# Reading a nanobody's interface with a Bilophila thioesterase domain protein

The target is a thioesterase domain-containing protein from Bilophila. Its site combines a largely hydrophobic helical surface with an acidic strand and neighbouring loops.

Target sequence: MSPSVQAIRRFLEAHDRFAAHNGITVEDADYDYGKVSLAFEDHAKNSLDMLHGGALFTLADMAFGLASNFGQEDGTMISTNATISYMKSAKTGPIVAEARLANGGRHLATYEVKIYDGQGTYIACAMISGYRLDTKLAIEE

Starting nanobody: QLQLVESGGGLVQAGGSMRLSCAASRNSDDKPTGWHRQAPGKQRELVAKIGHERTDYADSVKGRFTISRDNTKNTVYLQMNSLKVEDTAVYYCAAFGFFYFSDYWGQGTQVTVSS

A model of the two together, with the target as the first chain:
């Protein structure tokens, strides 16, 4: 596990209570790249005993947040639009989302998030756009 | 508090080489790090950055400059080859906090390339 991932995990455990409550784990991060995972457990299932679409969306949103805000120099990027396509049912966990930059300019960027189940099946895809603020939202460590 | 100190700047003839060092006051391998420069009368610009494994360079320095990290010495380097007069600037090292954490900047080192 890279030192950057260790630091990000400590930050999210302390500050992102929604991700912690949902059991989302950071697996990797770099410039324009984020990888997160979610265990396929009962709390993540819907009334049809299938993986909840909201859990998949949350996983995608978090992958986007990592990719868009890793090592940024300008302002914090916040999401402005997200579209997710649920293509197949997950069979096993962990569920893995990977975000990568699709395209971007000075203020606007769009990331593609691909989501896989524990057998490597491509089960969902999201396109998430963000707006880069003029300033970085920062706190002292 | 993390402190960054640049060294290795100075005067060099065009076509020459120079290596800048950015020493961190404590372990900083958890932070993406980059080099920026500011020439007189110009805006500060990114030169090179290094994340976990990925590097990226400004188009104007691609193929001539190389950024690298030595975590055993808490130091990030910028190797500058085939220097041009246009590379003359104050060079700043910066380490970037994730999300809400602060960024850290050095005070800069002058690089002057003479024709």

Every structure and binding outcome here comes from computation, not measurement. Numbering runs sequentially along each chain, without an antibody scheme. Swaps are always in the binder, and each mutant is compared with the parent, the best design so far.

## 1. Gly97 to Ala, Tyr100 to Asn

Q: These CDR3 swaps would impair recognition of the target. True?

A: True, predicted recognition falls sharply. In the parent, Gly97's backbone hydrogen-bonds to target Lys136, while Tyr100 lies against target Phe11 and the Leu137 to Ile139 stretch. The mutant cannot be placed reliably, and neither swap can be blamed alone.

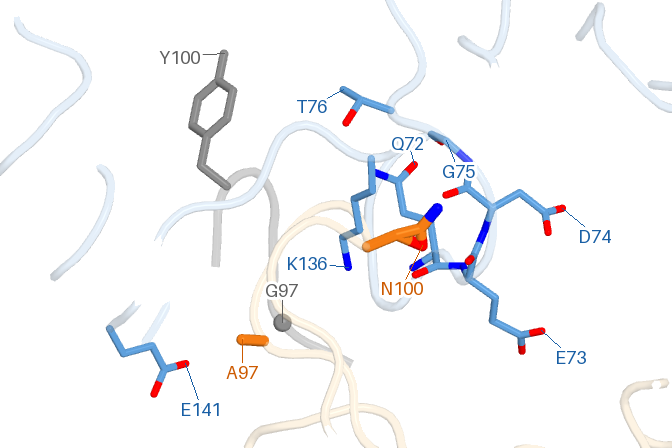
Tyr100 to Asn and Gly97 to Ala are overlaid on the parent's pose, old side chains gray and new orange, with target residues including Glu73 and Lys136 blue. Throughout, dashed lines are the polar contacts of just the one model drawn; the discussion ignores those that don't recur across predictions.

## 2. Phe96 to Leu, Tyr100 to Met

Q: Does this mutant retain less affinity than the parent?

A: Yes, it is predicted to retain far less. Phe96 rests on target Gly71 and Glu73, and Tyr100 on target Phe11. Both replacements are hydrophobic, yet no dependable pose emerges, suggesting that at least one ring matters.

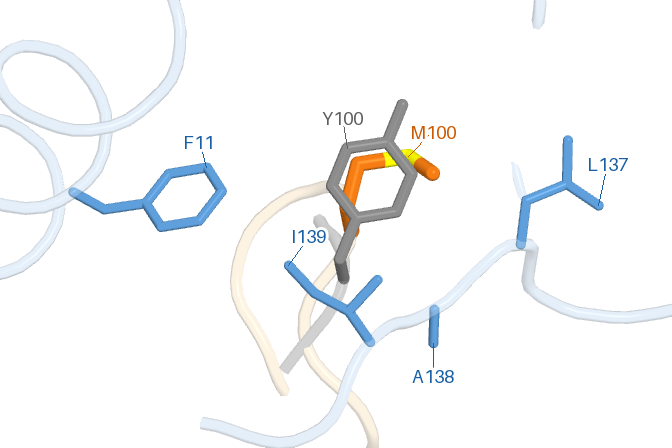
Tyr100 to Met appears with target Phe11, Leu137 and Ile139.

## 3. Pro32 to Asn

Q: What binding outcome should we expect from this CDR1 swap?

A: Binding is likely much impaired. Pro32 nestles against target Tyr31, Phe70 and Gly71, whereas the mutant has no convincing placement. Flexible, polar asparagine probably substitutes poorly for a rigid, nonpolar ring.

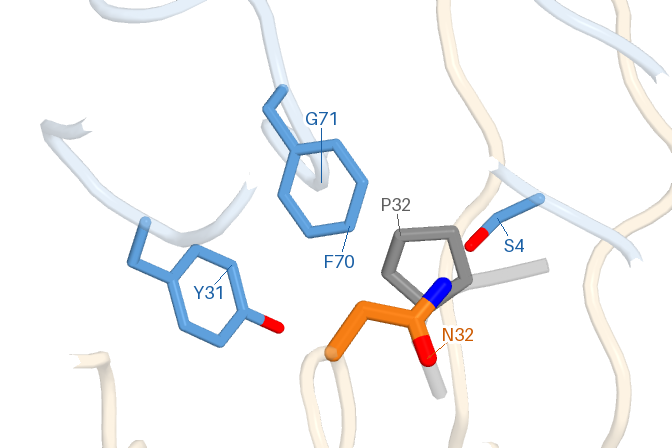
Pro32 to Asn appears with target Tyr31, Phe70 and Gly71.

## 4. Glu53 to Arg, Phe99 to Leu

Q: What do these swaps do to binding?

A: They bring a predicted improvement, and this mutant becomes the parent. In CDR2, Arg53 keeps the backbone hydrogen bond to target Asp30 and adds a salt bridge to target Asp28. Leu99 still touches target Phe11 and Asn69 but leaves Gly65. A positive charge plausibly suits the acidic strand, though the swaps arrive together.

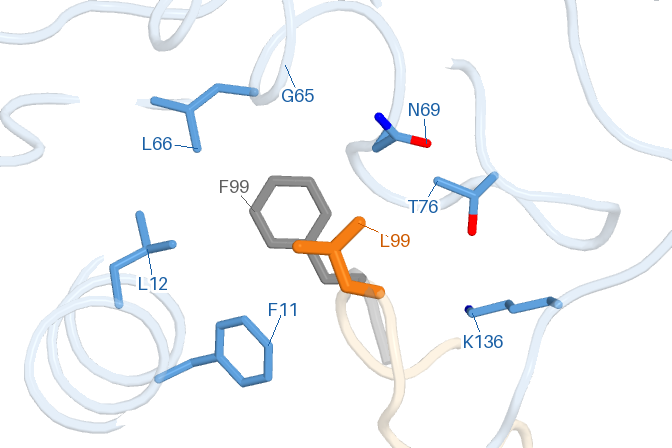
Phe99 to Leu appears with target Phe11, Gly65 and Asn69.

## 5. Pro32 to Asn

Q: Can this swap be regarded as beneficial in the new parent?

A: No, it is predicted to be highly detrimental. Proline still meets target Tyr31, Phe70 and Gly71, and replacing it again leaves the pose uncertain.

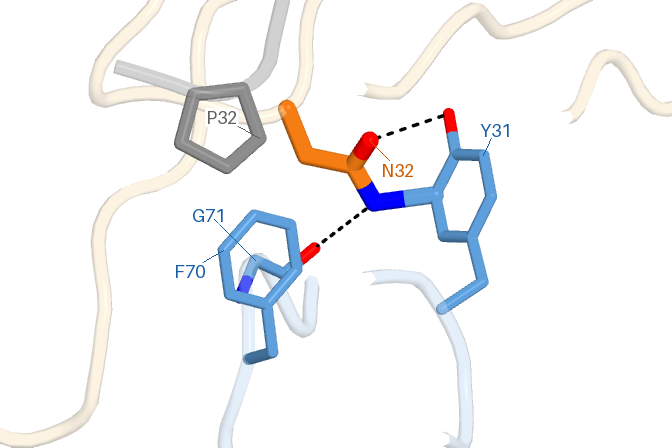
Pro32 to Asn is drawn beside target Tyr31, Phe70 and Gly71.

## 6. Tyr100 to Thr, Tyr104 to Arg

Q: This pair would impair recognition. True?

A: True, modelled recognition suffers greatly, with no reliable pose. Tyr100 touches target Phe11, Leu137 and Ile139, while Tyr104 has no lasting contact. Suspicion falls on losing Tyr100, although no mutant changes it alone.

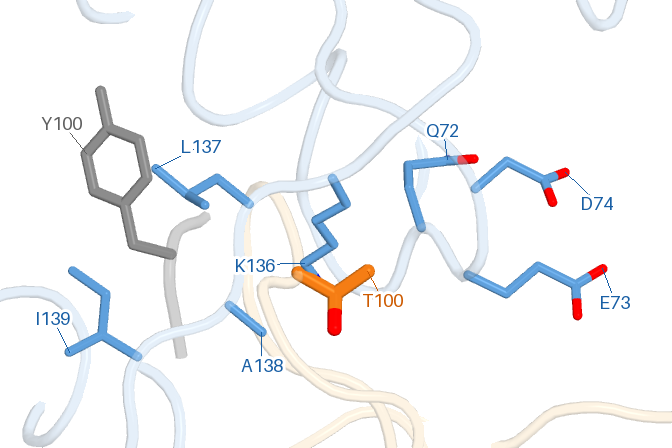
Tyr100 to Thr is overlaid on the parent's pose near target Leu137 and Ile139.

## 7. Phe98 to Leu, Leu99 to Lys

Q: Does this mutant hold less affinity than the parent?

A: Yes, far less by prediction. Phe98 sits among target Ile8, Phe11, Leu66 and Asn69, with Leu99 alongside. Shrinking one side chain and charging the other probably suits this greasy patch badly, but no trustworthy pose shows how.

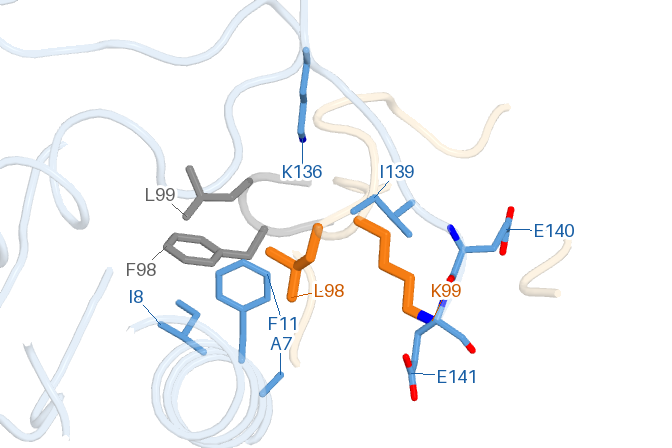
Phe98 to Leu and Leu99 to Lys are overlaid on the parent's pose near target Ile8 and Phe11.

## 8. Gly51 to Gln

Q: What is the expected outcome of this CDR2 swap?

A: Binding is likely much weaker, and the pose is unresolved. Gly51 only grazes target Asp30, Tyr31 and Phe70. There may be no room for a side chain, or the loop may need glycine's backbone freedom.

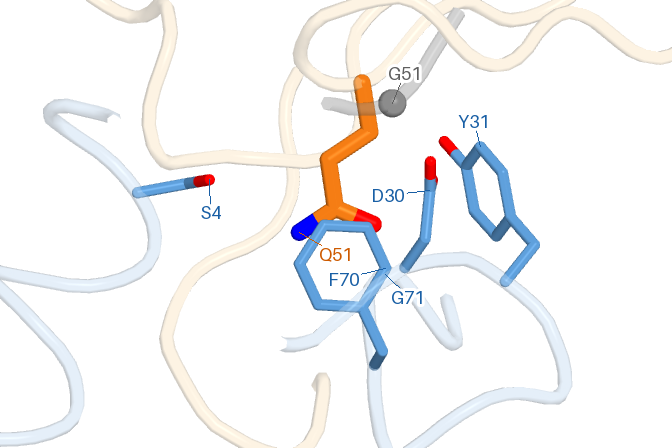
Gly51 to Gln is overlaid on the parent's pose near target Asp30, Tyr31 and Phe70.

## 9. Phe96 to Leu

Q: What is the binding outcome of this swap alone?

A: A predicted reduction. Leucine meets target Gly71 and Glu73 just as phenylalanine does, so the contacts do not explain the loss. A flat ring may cover this loop better.

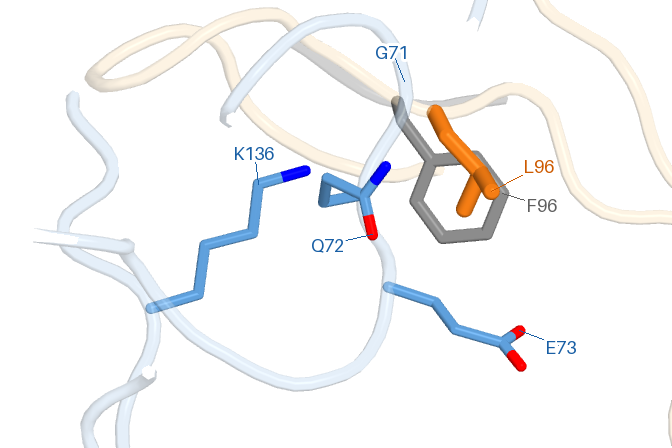
Phe96 to Leu appears with target Gly71 and Glu73.

## 10. Gly51 to Lys, Phe98 to Ile

Q: Can these swaps be considered helpful for engaging the target?

A: No, they are computed to be very harmful, leaving no credible pose. One puts a long side chain near target Tyr31, and the other takes the ring off the target's helices. Either could be responsible.

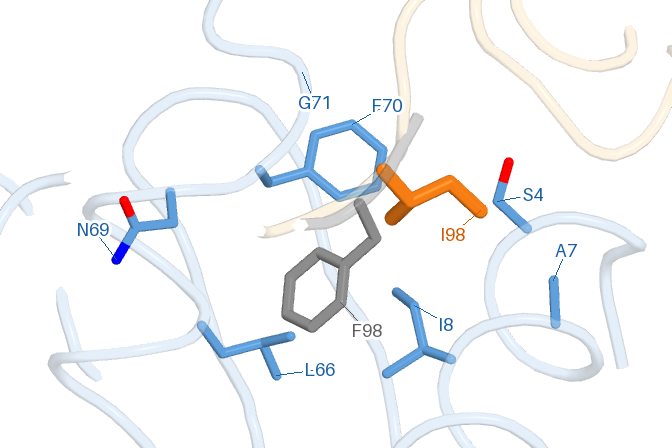
Phe98 to Ile appears with target Ile8, Leu66 and Phe70.

## 11. Lys31 to Arg

Q: This CDR1 swap would impair recognition. True?

A: Not true; predicted recognition improves, making this the parent. Lys31 pairs with target Glu141 in the starting design but has no stable partner after mutant 4. Arginine makes that salt bridge, perhaps helped by its reach. Backbone hydrogen bonds also appear from binder Asp29 to target Ser4 and binder Gly97 to target Gly71.

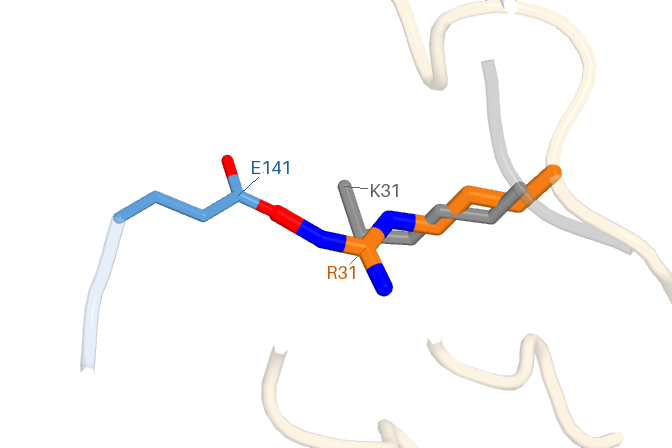
Lys31 to Arg appears with target Glu141.

## 12. Lys49 to His

Q: Does this CDR2 mutant retain less affinity than the parent?

A: Yes, its computed affinity is far lower and its placement uncertain. Lys49 lies against target Tyr31, a contact that shorter, stiffer histidine may be unable to reproduce.

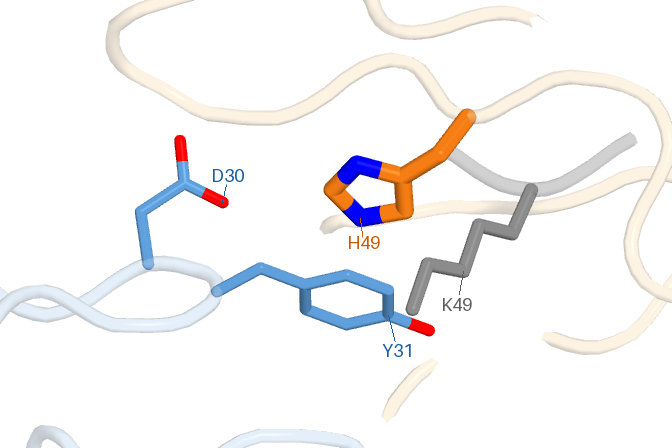
Lys49 to His appears with target Asp30 and Tyr31.

## 13. Arg31 to Asn

Q: How should we expect this mutant to compare with the parent?

A: It likely binds far worse. The salt bridge to target Glu141 disappears, as does binder Gly97's bond to target Gly71. Asparagine finds no steady partner, so apparently nothing offsets those losses.

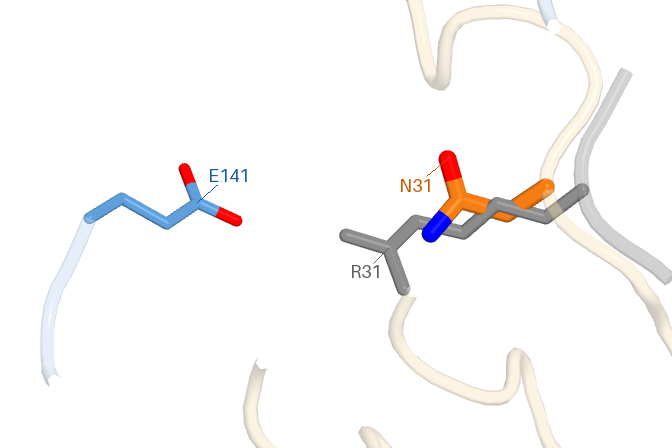
Arg31 to Asn appears with target Glu141.

## 14. Leu99 to Phe

Q: What does this swap do to binding?

A: No meaningful shift is predicted, so Leu99 stays. Leucine touches target Phe11, Leu12 and Leu66, whereas phenylalanine touches target Asn69 and Thr76. The tie suggests that Arg53 drives the gain in mutant 4.

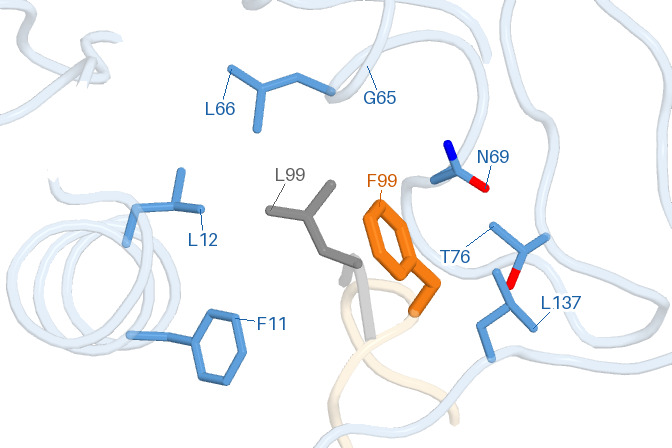
Leu99 to Phe appears with target Phe11, Leu66, Asn69 and Thr76.

## 15. Asp30 to Lys

Q: Is this CDR1 charge reversal beneficial?

A: No, it is modelled as detrimental. Binder Asp30 leans on target Pro3, while lysine makes no lasting contact. The pose shifts, binder Asp29 rearranges its bonding to target Ser4, and binder Pro32 loses target Tyr31 and Phe70, which may explain the cost.

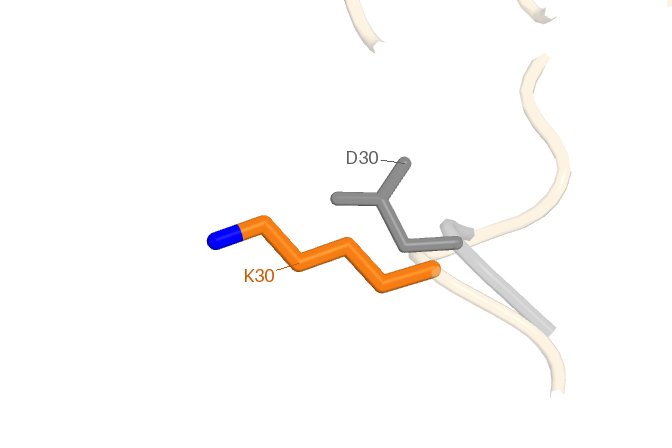
Asp30 to Lys is shown with the parent overlaid on the new pose and no target residue near enough to draw.

## 16. Lys49 to Val, Arg53 to Gly

Q: These swaps would impair recognition. True?

A: True, the predicted loss is severe, with no dependable pose. They remove the side chains that meet target Tyr31 and Asp28, and their effects cannot be separated.

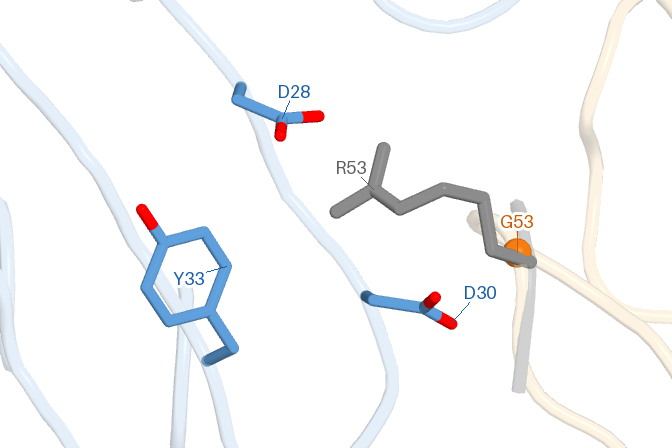
Arg53 to Gly is overlaid on the parent's pose near target Asp28, Asp30 and Tyr33.

## 17. Arg31 to Leu, Phe101 to His

Q: Does this mutant retain less affinity than the parent?

A: No, it is predicted to hold more and becomes the parent. Arg31's bridge to target Glu141 goes, as do Phe101's contacts with target Ala7, Phe11 and Glu141. Neither replacement engages steadily. Binder Gly97 loses its bond to target Gly71, while binder Phe98 gains target Phe11. These contacts do not readily explain the gain, but the bridge is evidently dispensable here.

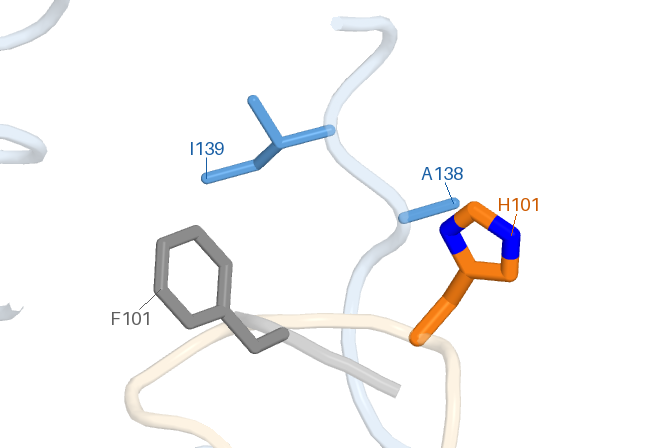
Phe101 to His is shown near target Ala138 and Ile139, with the parent overlaid on the new pose.

## 18. His52 to Arg

Q: What outcome is expected from this CDR2 swap?

A: Binding is likely impaired. His52 hydrogen-bonds to target Ser2 and Asp28 and fits against Val5 and Asp30. Arginine forms a salt bridge to target Asp28 but gives up much of that fit. Binder Asp30 gains hydrogen bonds, yet binder Asp29 loses its bridge to target Arg10. Shape seems to outweigh added charge.

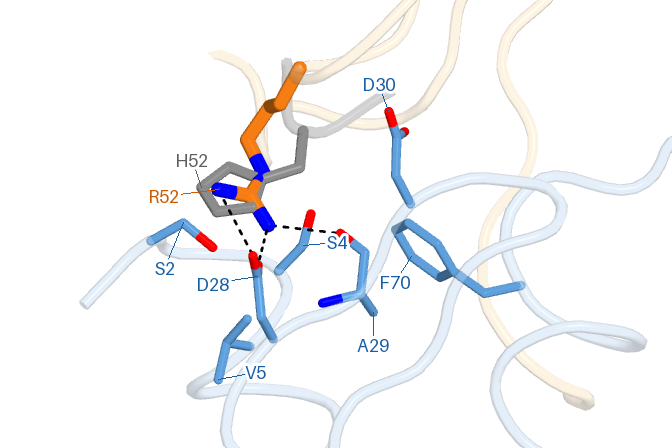
His52 to Arg appears with target Ser2, Val5, Asp28 and Asp30.

## What this target wants

Mutant 17 is the best overall, predicted to bind far better than the start. It carries Lys31 to Leu, Glu53 to Arg, Phe99 to Leu and Phe101 to His.

Final sequence: QLQLVESGGGLVQAGGSMRLSCAASRNSDDLPTGWHRQAPGKQRELVAKIGHRRTDYADSVKGRFTISRDNTKNTVYLQMNSLKVEDTAVYYCAAFGFLYHSDYWGQGTQVTVSS

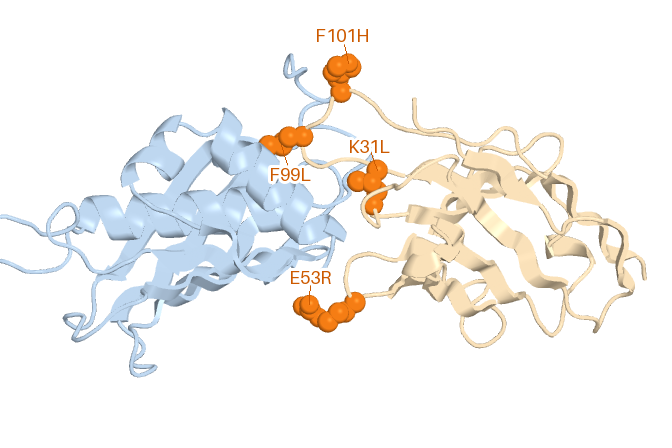
The final complex shows the target in pale blue and the binder in pale orange, with side chains that differ from the start as orange spheres.

The predictions favor a hydrophobic CDR3: Phe98 against the target's helices, leucine or phenylalanine at 99, Tyr100 on target Phe11, and Phe96 over target Gly71 and Glu73. Support for Phe98 and Tyr100 comes from contacts and paired swaps only.

Along the acidic strand and its adjoining loop, they favor a compact, hydrogen-bonding His52, with Arg53 and Arg54 bridging to target Asp28 and Asp32. Binder Pro32 and Lys49 cover target Tyr31, while binder Asp29 and Asp103 pair with target Arg10 and Lys136. Binder position 31 does well with arginine, or with leucine alongside His101, but poorly with asparagine.

In the binder, the predictions argue against enlarging Gly51, replacing Pro32 or Lys49, stripping the rings from 96, 98 or 100, and placing lysine at 30 or arginine at 52.